The target is a bacterial protein containing an HxlR-type helix-turn-helix domain. Its site spans helices, strands and connecting loops, and mixes nonpolar patches with charged side chains.

Target sequence: MKMETIGCLDAATDILGDKWTPRLLRLFLNQSTVRFCQLQESAGEINPRTLSARLVKLEESGIISKQPTSATRCEYILTKKGHDLMPILEGMHAWTAKYSD

Starting design, a 94-residue helical minibinder: SLEREFVAITQEVQAVPDRELQDYGFFLIDLVDDFLEKGVFNFKLLYNFLKNLDDEEDRRFFRKLGRKVYKFLKKVDPKVAEEFRKTFEKAFNQ

In silico complex, binder last:
Amino acid sequence: MKMETIGCLDAATDILGDKWTPRLLRLFLNQSTVRFCQLQESAGEINPRTLSARLVKLEESGIISKQPTSATRCEYILTKKGHDLMPILEGMHAWTAKYSD
Amino acid sequence: SLEREFVAITQEVQAVPDRELQDYGFFLIDLVDDFLEKGVFNFKLLYNFLKNLDDEEDRRFFRKLGRKVYKFLKKVDPKVAEEFRKTFEKAFNQ
Repeated sequence: MKMETIGCLDAATDILGDKWTPRLLRLFLNQSTVRFCQLQESAGEINPRTLSARLVKLEESGIISKQPTSATRCEYILTKKGHDLMPILEGMHAWTAKYSD
Repeated sequence: SLEREFVAITQEVQAVPDRELQDYGFFLIDLVDDFLEKGVFNFKLLYNFLKNLDDEEDRRFFRKLGRKVYKFLKKVDPKVAEEFRKTFEKAFNQ
């Protein structure tokens, strides 16, 4: 059924279907843990409220996990479910590199 | 000790029930933590963050936390503390 085929992407697009989320998740490709200030810096001039809302959504979706790593640090890691999104992001990057400009 | 004072500030941020305010608090904690580790405070990132705080509750939260961080920074490096204070004034008084 065409409607069933179209709908089978909803779980992924609910997570990745905004301007900021794929960009935020790519930071995790180079770092095993990430702090909020690094996410803010990577996202550029994103509104901090928007950034926090995206991180909450990613946690609630099981994509990232926030954990204390010291008395003064709280860091985000990718979950197993989050790691499984990385090939999709790599495909988006490859497409962009090929067809942008 | 200075270390215990910074931990106490961090614990206050950890206790904030509003998740967005807690994340904002950790933004500032992270900058201070980086400064203590590497000797460089990222004033550009602080300024850009503060400029984009539109909500009055968020700005009030940051003023309170900023005063605590300022007092801490004065004990560590008065020159960094003064630039920190100026950065807040520039971002919030425009």

All structures and outcomes are inferred from computational predictions rather than measured. Each variant is made from, and compared with, the best design so far, called the template. Residues belong to the binder unless assigned to the target.

With Arg19 swapped to Ala, the binder is predicted to bind about as tightly as before. In helix 2, arginine rests on target Val56 and pairs with target Glu59, but also lies near the positive target Lys66. Alanine only grazes this surface, so lost attraction and relieved repulsion may cancel. The starting design remains the template.

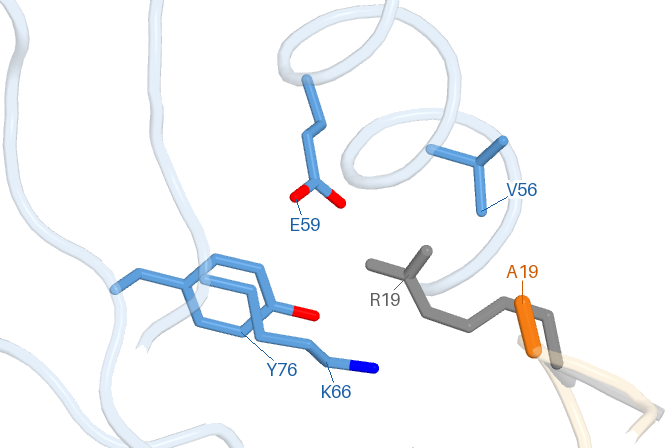
Arg19 (gray) to Ala (orange), with target Val56, Glu59, Lys66 and Tyr76 in blue. The close-ups each come from a single predicted structure, whose polar contacts are dashed; the discussion ignores those that don't recur across predictions.

When introduced together, Thr10 to Leu, Arg19 to Trp and Glu37 to Asp impair predicted binding and are not kept. Tryptophan lies against target Leu55, Val56, Lys66 and Tyr76, but the shorter Asp37 loses the salt bridge to target Arg73. In helix 1, Leu10 still meets target Thr72, while Phe6 and Val7 lose their contacts. These losses may outweigh the added packing.

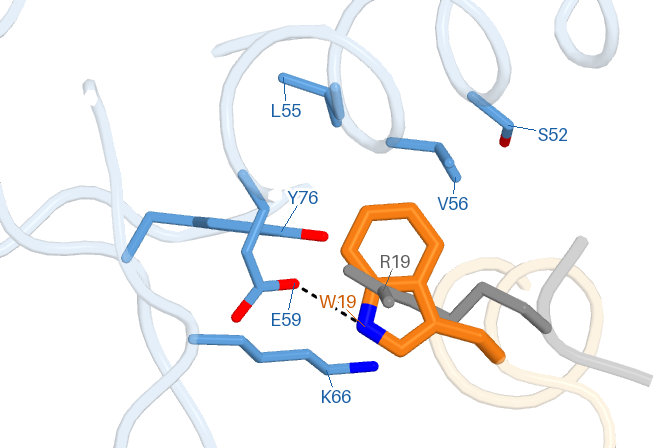
Arg19 to Trp, with target Leu55, Val56, Glu59, Lys66 and Tyr76.

If the binder acquires Val7 to Arg, Asp23 to Arg and Asp58 to Asn, the complex is expected to be far less stable, so the template stands. Asp23 in helix 2 bonds to target Ser52, Tyr76 and Lys66. Arginine keeps the serine bond and reaches target Glu59, but loses the tyrosine bond and puts positive charge beside the lysine. Asn58 also forfeits helix 4's salt bridge to target Arg49, while Arg7 still touches target Ala71. Poorer charge matching is a likely cause.

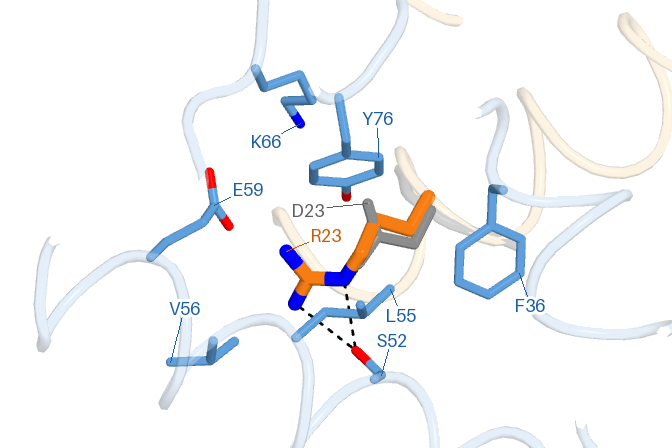
Asp23 to Arg, with target Phe36, Ser52, Glu59, Lys66 and Tyr76.

In silico, the affinity of the Asp33 to Trp variant declines sharply, and it is set aside. Tryptophan preserves this helix 2 position's hydrogen bond to target Thr72 and its packing against target Arg73. It cannot replace the salt bridges to target Arg35 and Arg73, which suggests that negative charge matters between these arginines.

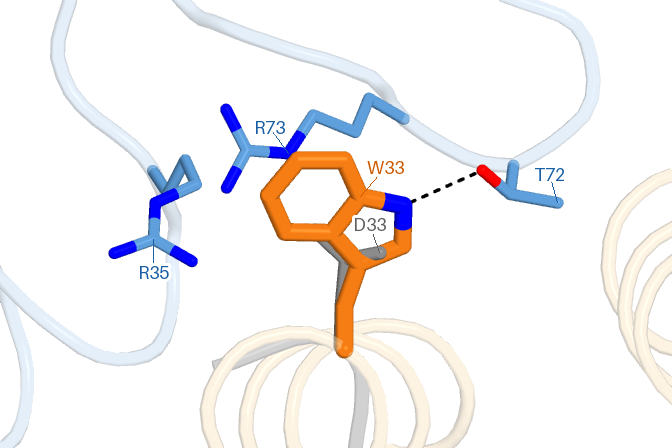
Asp33 to Trp, with target Arg35, Thr72 and Arg73.

The variant combining Phe6 to Asn, Thr10 to Asn and Asp55 to Glu has a looser predicted grip and is dropped. Asn10 stays against target Thr72, but Asn6 does not, and loop residue Glu55 loses the salt bridge to target Arg49 despite retaining its charge. Val7 and Asp33 also lose contacts, leaving no single evident cause.

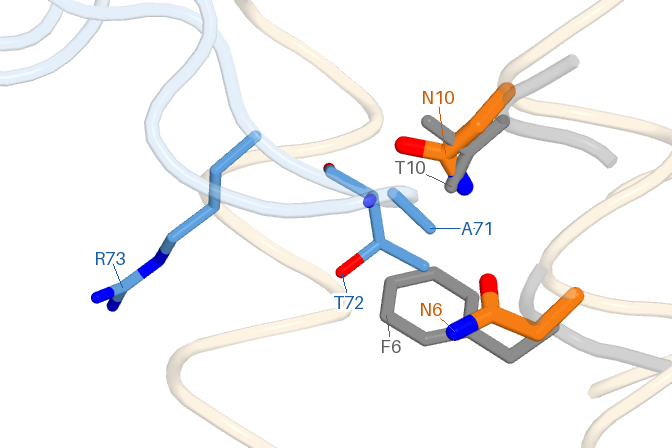
Thr10 to Asn and Phe6 to Asn, with target Ala71, Thr72 and Arg73.

The computed outcome of Phe6 to Tyr is a loss of engagement, so phenylalanine stays. With its added hydroxyl, the ring only skims target Thr72. Gln14 and Asp30 gain polar contacts, but Val7 and Phe26 lose packing and Asp33 loses its bridge to target Arg35, suggesting an unfavorable shift in how the helices sit.

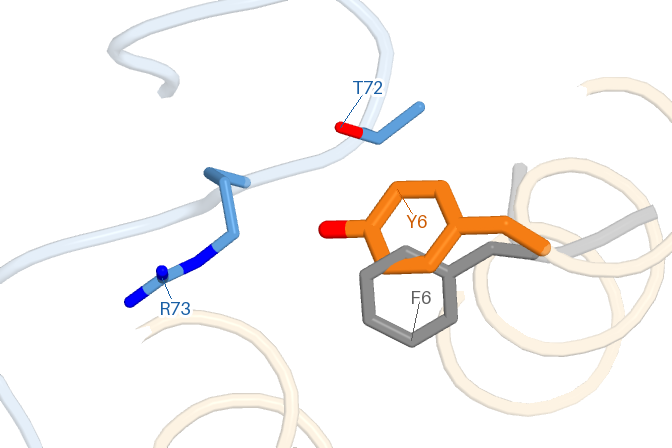
Phe6 to Tyr, with target Thr72 and Arg73.

With Val7 to Met, Phe26 to Tyr and Ile29 to Glu, the modelled binder binds less tightly, and none is retained. Met7 leaves target Ala71. In helix 2, the ring at position 26 trades target Cys74 for Thr72, while position 29 remains peripheral. Hydrogen bonds from Gln22 and Tyr24 also disappear, and new contacts elsewhere apparently do not compensate.

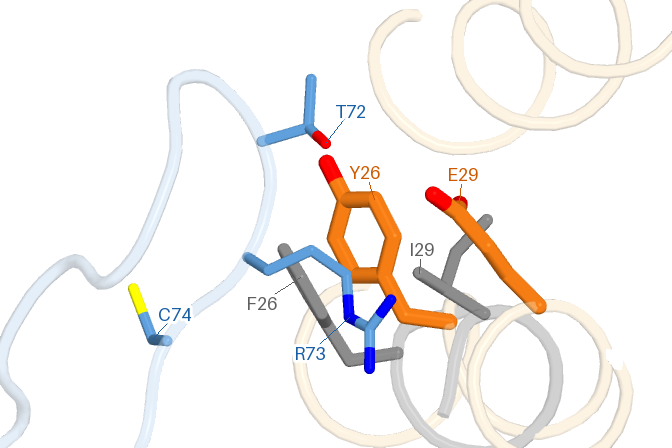
Phe26 to Tyr and Ile29 to Glu, with target Thr72, Arg73 and Cys74.

Introducing Val7 to Leu, Arg19 to Ile and Phe26 to Met weakens predicted binding, leaving the template unchanged. Leu7 maintains contact with target Ala71, but Ile19 scarcely reaches target Val56 and cannot pair with target Glu59. Flexible methionine loses most of the ring's packing against target Arg73 and Cys74. Since Ala19 is tolerated, position 26 is a plausible contributor, though it is not isolated.

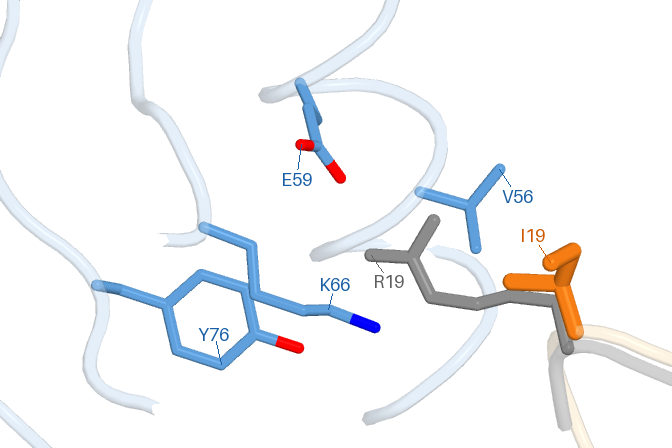
Arg19 to Ile, with target Val56, Glu59, Lys66 and Tyr76.

Assuming the binder acquires Gln14 to Arg, Arg19 to Lys and Asp55 to Arg, the complex is expected to be more stable, and all three enter the template. Gln14 hardly reaches the target from helix 1, whereas the longer arginine donates hydrogen bonds to the backbone of target Ser70 and Arg73. Gln11 gains one to the backbone of target Ala71. These bonds may outweigh the salt bridges lost at positions 19 and 55 and the placement of Arg55 beside the like-charged target Arg49, but no swap can be credited alone.

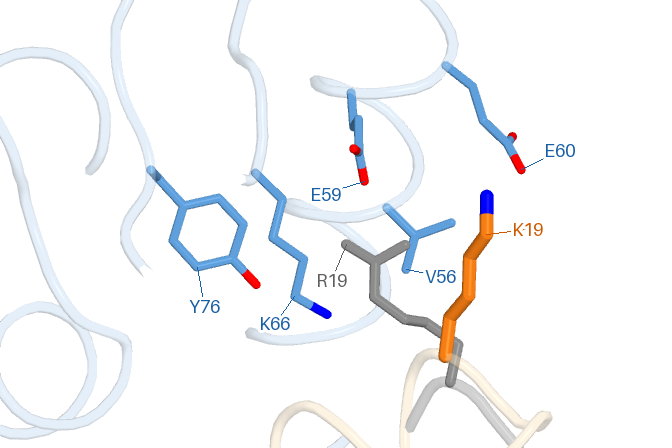
Arg19 to Lys, with target Val56, Glu59, Glu60 and Lys66.

Computed affinity falls far below the template's for the variant with Ile29 to Ser, Asp30 to Ser and Asn52 to Ile, which is discarded. The Asp30 carboxylate in helix 2 accepts hydrogen bonds from the backbone of target Phe36 and Cys37, and the shorter, neutral serine does not. This seems the likeliest cause, because position 29 stays marginal and Ile52 still meets target Pro48.

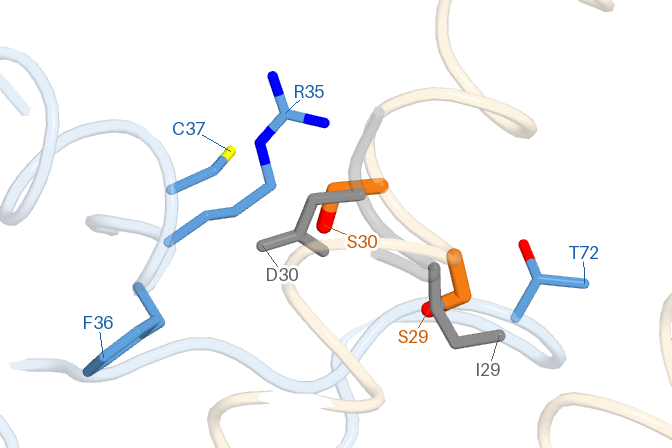
Asp30 to Ser and Ile29 to Ser, with target Arg35, Phe36, Cys37 and Thr72.

The Phe49 to Ile variant's predicted grip is much looser, and the swap is rejected. Both side chains reach target Gln40 and Pro48 from helix 3, but with isoleucine, Phe27 loses target Gln40 and Leu53 loses target Pro48. The broad ring may organize neighboring packing in a way that a smaller, branched side chain cannot.

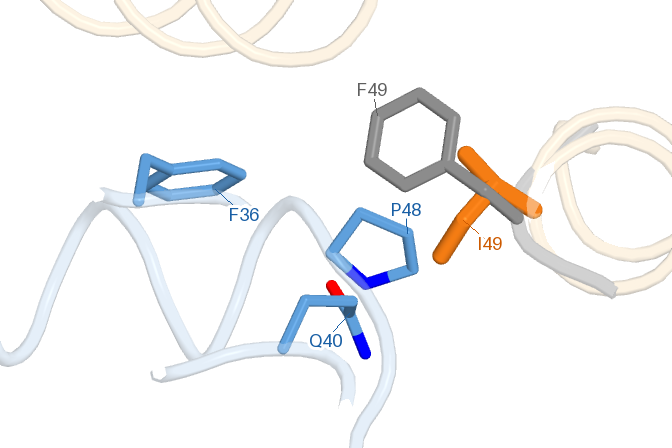
Phe49 to Ile, with target Phe36, Gln40 and Pro48.

The outcome of Phe27 to Leu is essentially no change in modelled engagement, and the template keeps phenylalanine. Leucine covers the same target residues from helix 2, namely Phe36, Cys37 and Gln40, while Asn42 and Leu45 gain contacts. This patch seems to accept nonpolar packing without an aromatic ring.

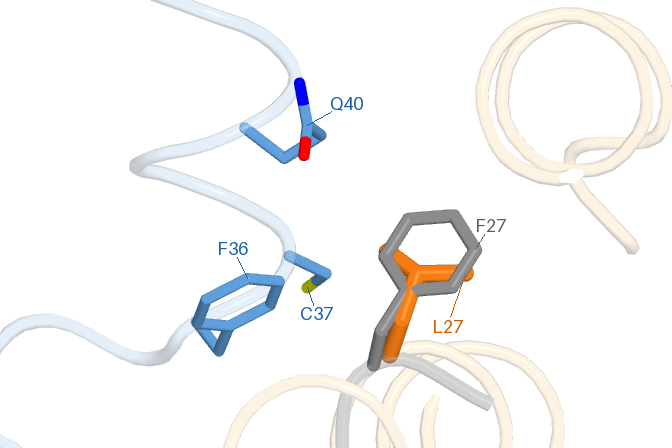
Phe27 to Leu, with target Phe36, Cys37 and Gln40.

With Asp33 to Lys, Phe49 to Leu and Leu53 to Gly, the binder is predicted to bind far less tightly, and the variant is abandoned. It cannot be placed reliably on the target, so its contacts are unknown. Reversing the charge beside target Arg73 and removing nonpolar bulk around target Pro48 could both contribute.

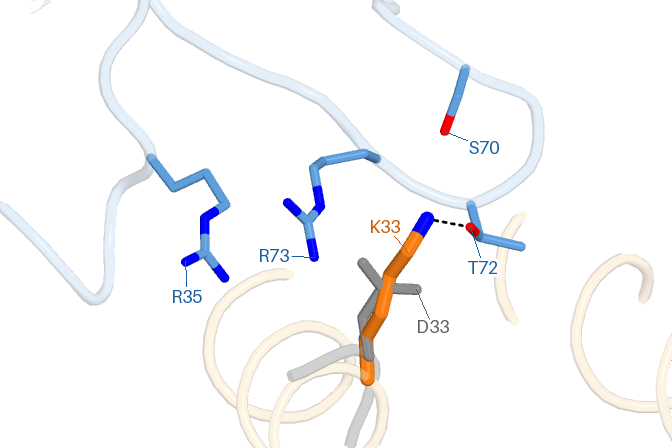
Asp33 to Lys, with target Arg35, Ser70, Thr72 and Arg73.

When introduced alone, Phe6 to Gln has little effect on predicted binding and is not adopted. Glutamine lies against target Thr72 as phenylalanine does, although Gln11 loses its hydrogen bond. Given the earlier Tyr6 and Asn6 variants, preserving contact here may matter more than aromatic character.

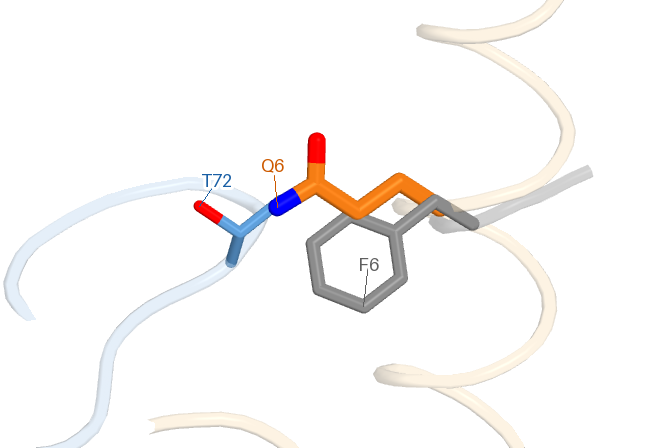
Phe6 to Gln, with target Thr72.

Should the binder acquire Phe27 to Tyr, the complex is expected to be much less stable, so the template stands. The ring still contacts target Phe36, Cys37 and Gln40, but Asp30 loses its bond to the target Phe36 backbone and Asp23 its packing against target Ser52. Since leucine is tolerated, the hydroxyl may fit poorly here and disturb neighboring contacts.

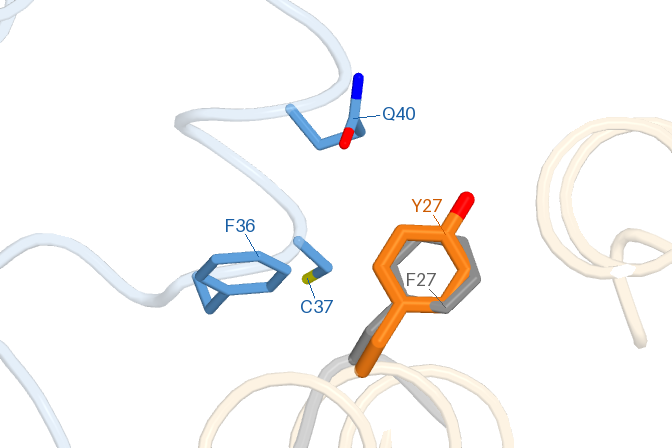
Phe27 to Tyr, with target Phe36, Cys37 and Gln40.

In silico, affinity drops steeply with Phe6 to Gln, Glu20 to Asp and Gln22 to Asp, and none is carried forward. In helix 2, Asp20 gains a salt bridge to target Arg49, and Asp22 turns a hydrogen bond to target Lys66 into another. These local gains do not explain the result, though Gln11, Asp23 and Asp33 lose contacts. Gln6 is tolerated alone, pointing to the shortened side chains or the combination.

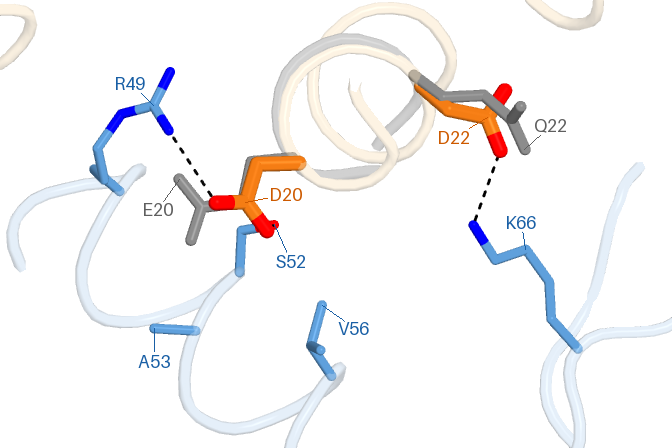
Glu20 to Asp and Gln22 to Asp, with target Arg49, Ser52 and Lys66.

The Val7 to Trp variant's modelled grip is looser than before, and valine is retained. Valine fits against target Ala71, whereas tryptophan only brushes that loop, and Arg14 and Asp30 lose hydrogen bonds to the target backbone. The indole may be too bulky for helix 1 to sit closely.

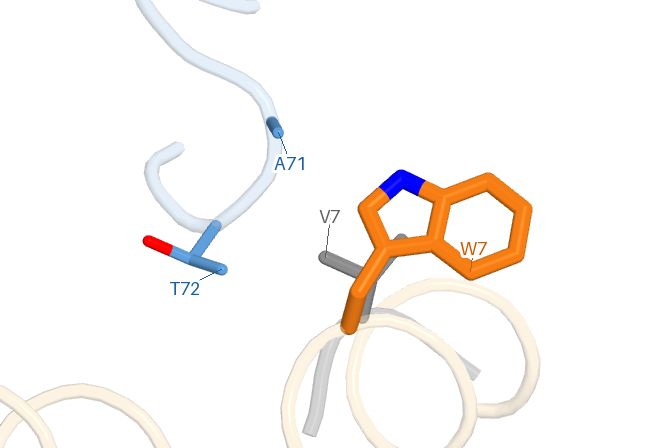
Val7 to Trp, with target Ala71 and Thr72.

The predicted outcome of Tyr24 to Leu is improved engagement, and the swap joins the template. Leucine keeps this helix 2 position against target Pro48 and Arg49 but gives up a hydrogen bond to the latter's backbone. Asp18 gains a salt bridge to target Arg49 and Glu20 adds contacts with target Ser52 and Ala53, while Lys19 leaves target Val56. The smaller side chain may let the start of the helix settle more favorably.

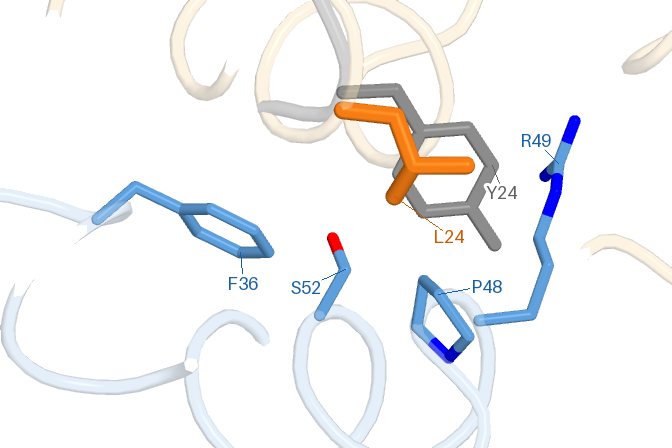
Tyr24 to Leu, with target Phe36, Pro48, Arg49 and Ser52.

The best design overall carries Gln14 to Arg, Arg19 to Lys, Tyr24 to Leu and Asp55 to Arg. Its interface is confidently modelled, and its predicted binding is far better than that of the starting design.

Final sequence: SLEREFVAITQEVRAVPDKELQDLGFFLIDLVDDFLEKGVFNFKLLYNFLKNLDREEDRRFFRKLGRKVYKFLKKVDPKVAEEFRKTFEKAFNQ

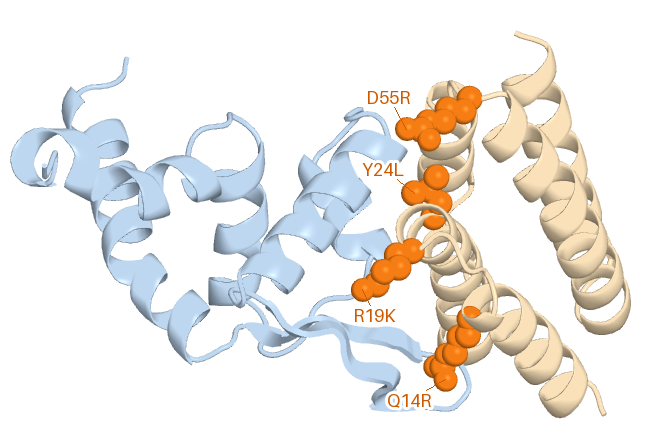
The final complex, with the target pale blue, the binder pale orange and the side chains that differ from the start as orange spheres.

The predictions favor an acidic helix 2 as the center of the interface: Asp23 facing target Ser52, Lys66 and Tyr76, Asp30 on the backbone of target Phe36 and Cys37, and Asp33 between target Arg35 and Arg73. Every variant replacing one of these fares far worse, although only Asp33 is tested alone. Nonpolar packing is best served by Phe49 against target Gln40 and Pro48, leucine rather than tyrosine at position 24, and phenylalanine or leucine at 27. Along helix 1, the predictions favor phenylalanine or glutamine at 6, compact valine at 7 and, tentatively, Arg14 reaching the target backbone. Position 19 appears less demanding. They disfavor neutralizing or reversing the central aspartates, tyrosine at 6 or 27, tryptophan at 7, isoleucine at 49, and new salt bridges that come at the expense of the central aspartates' contacts.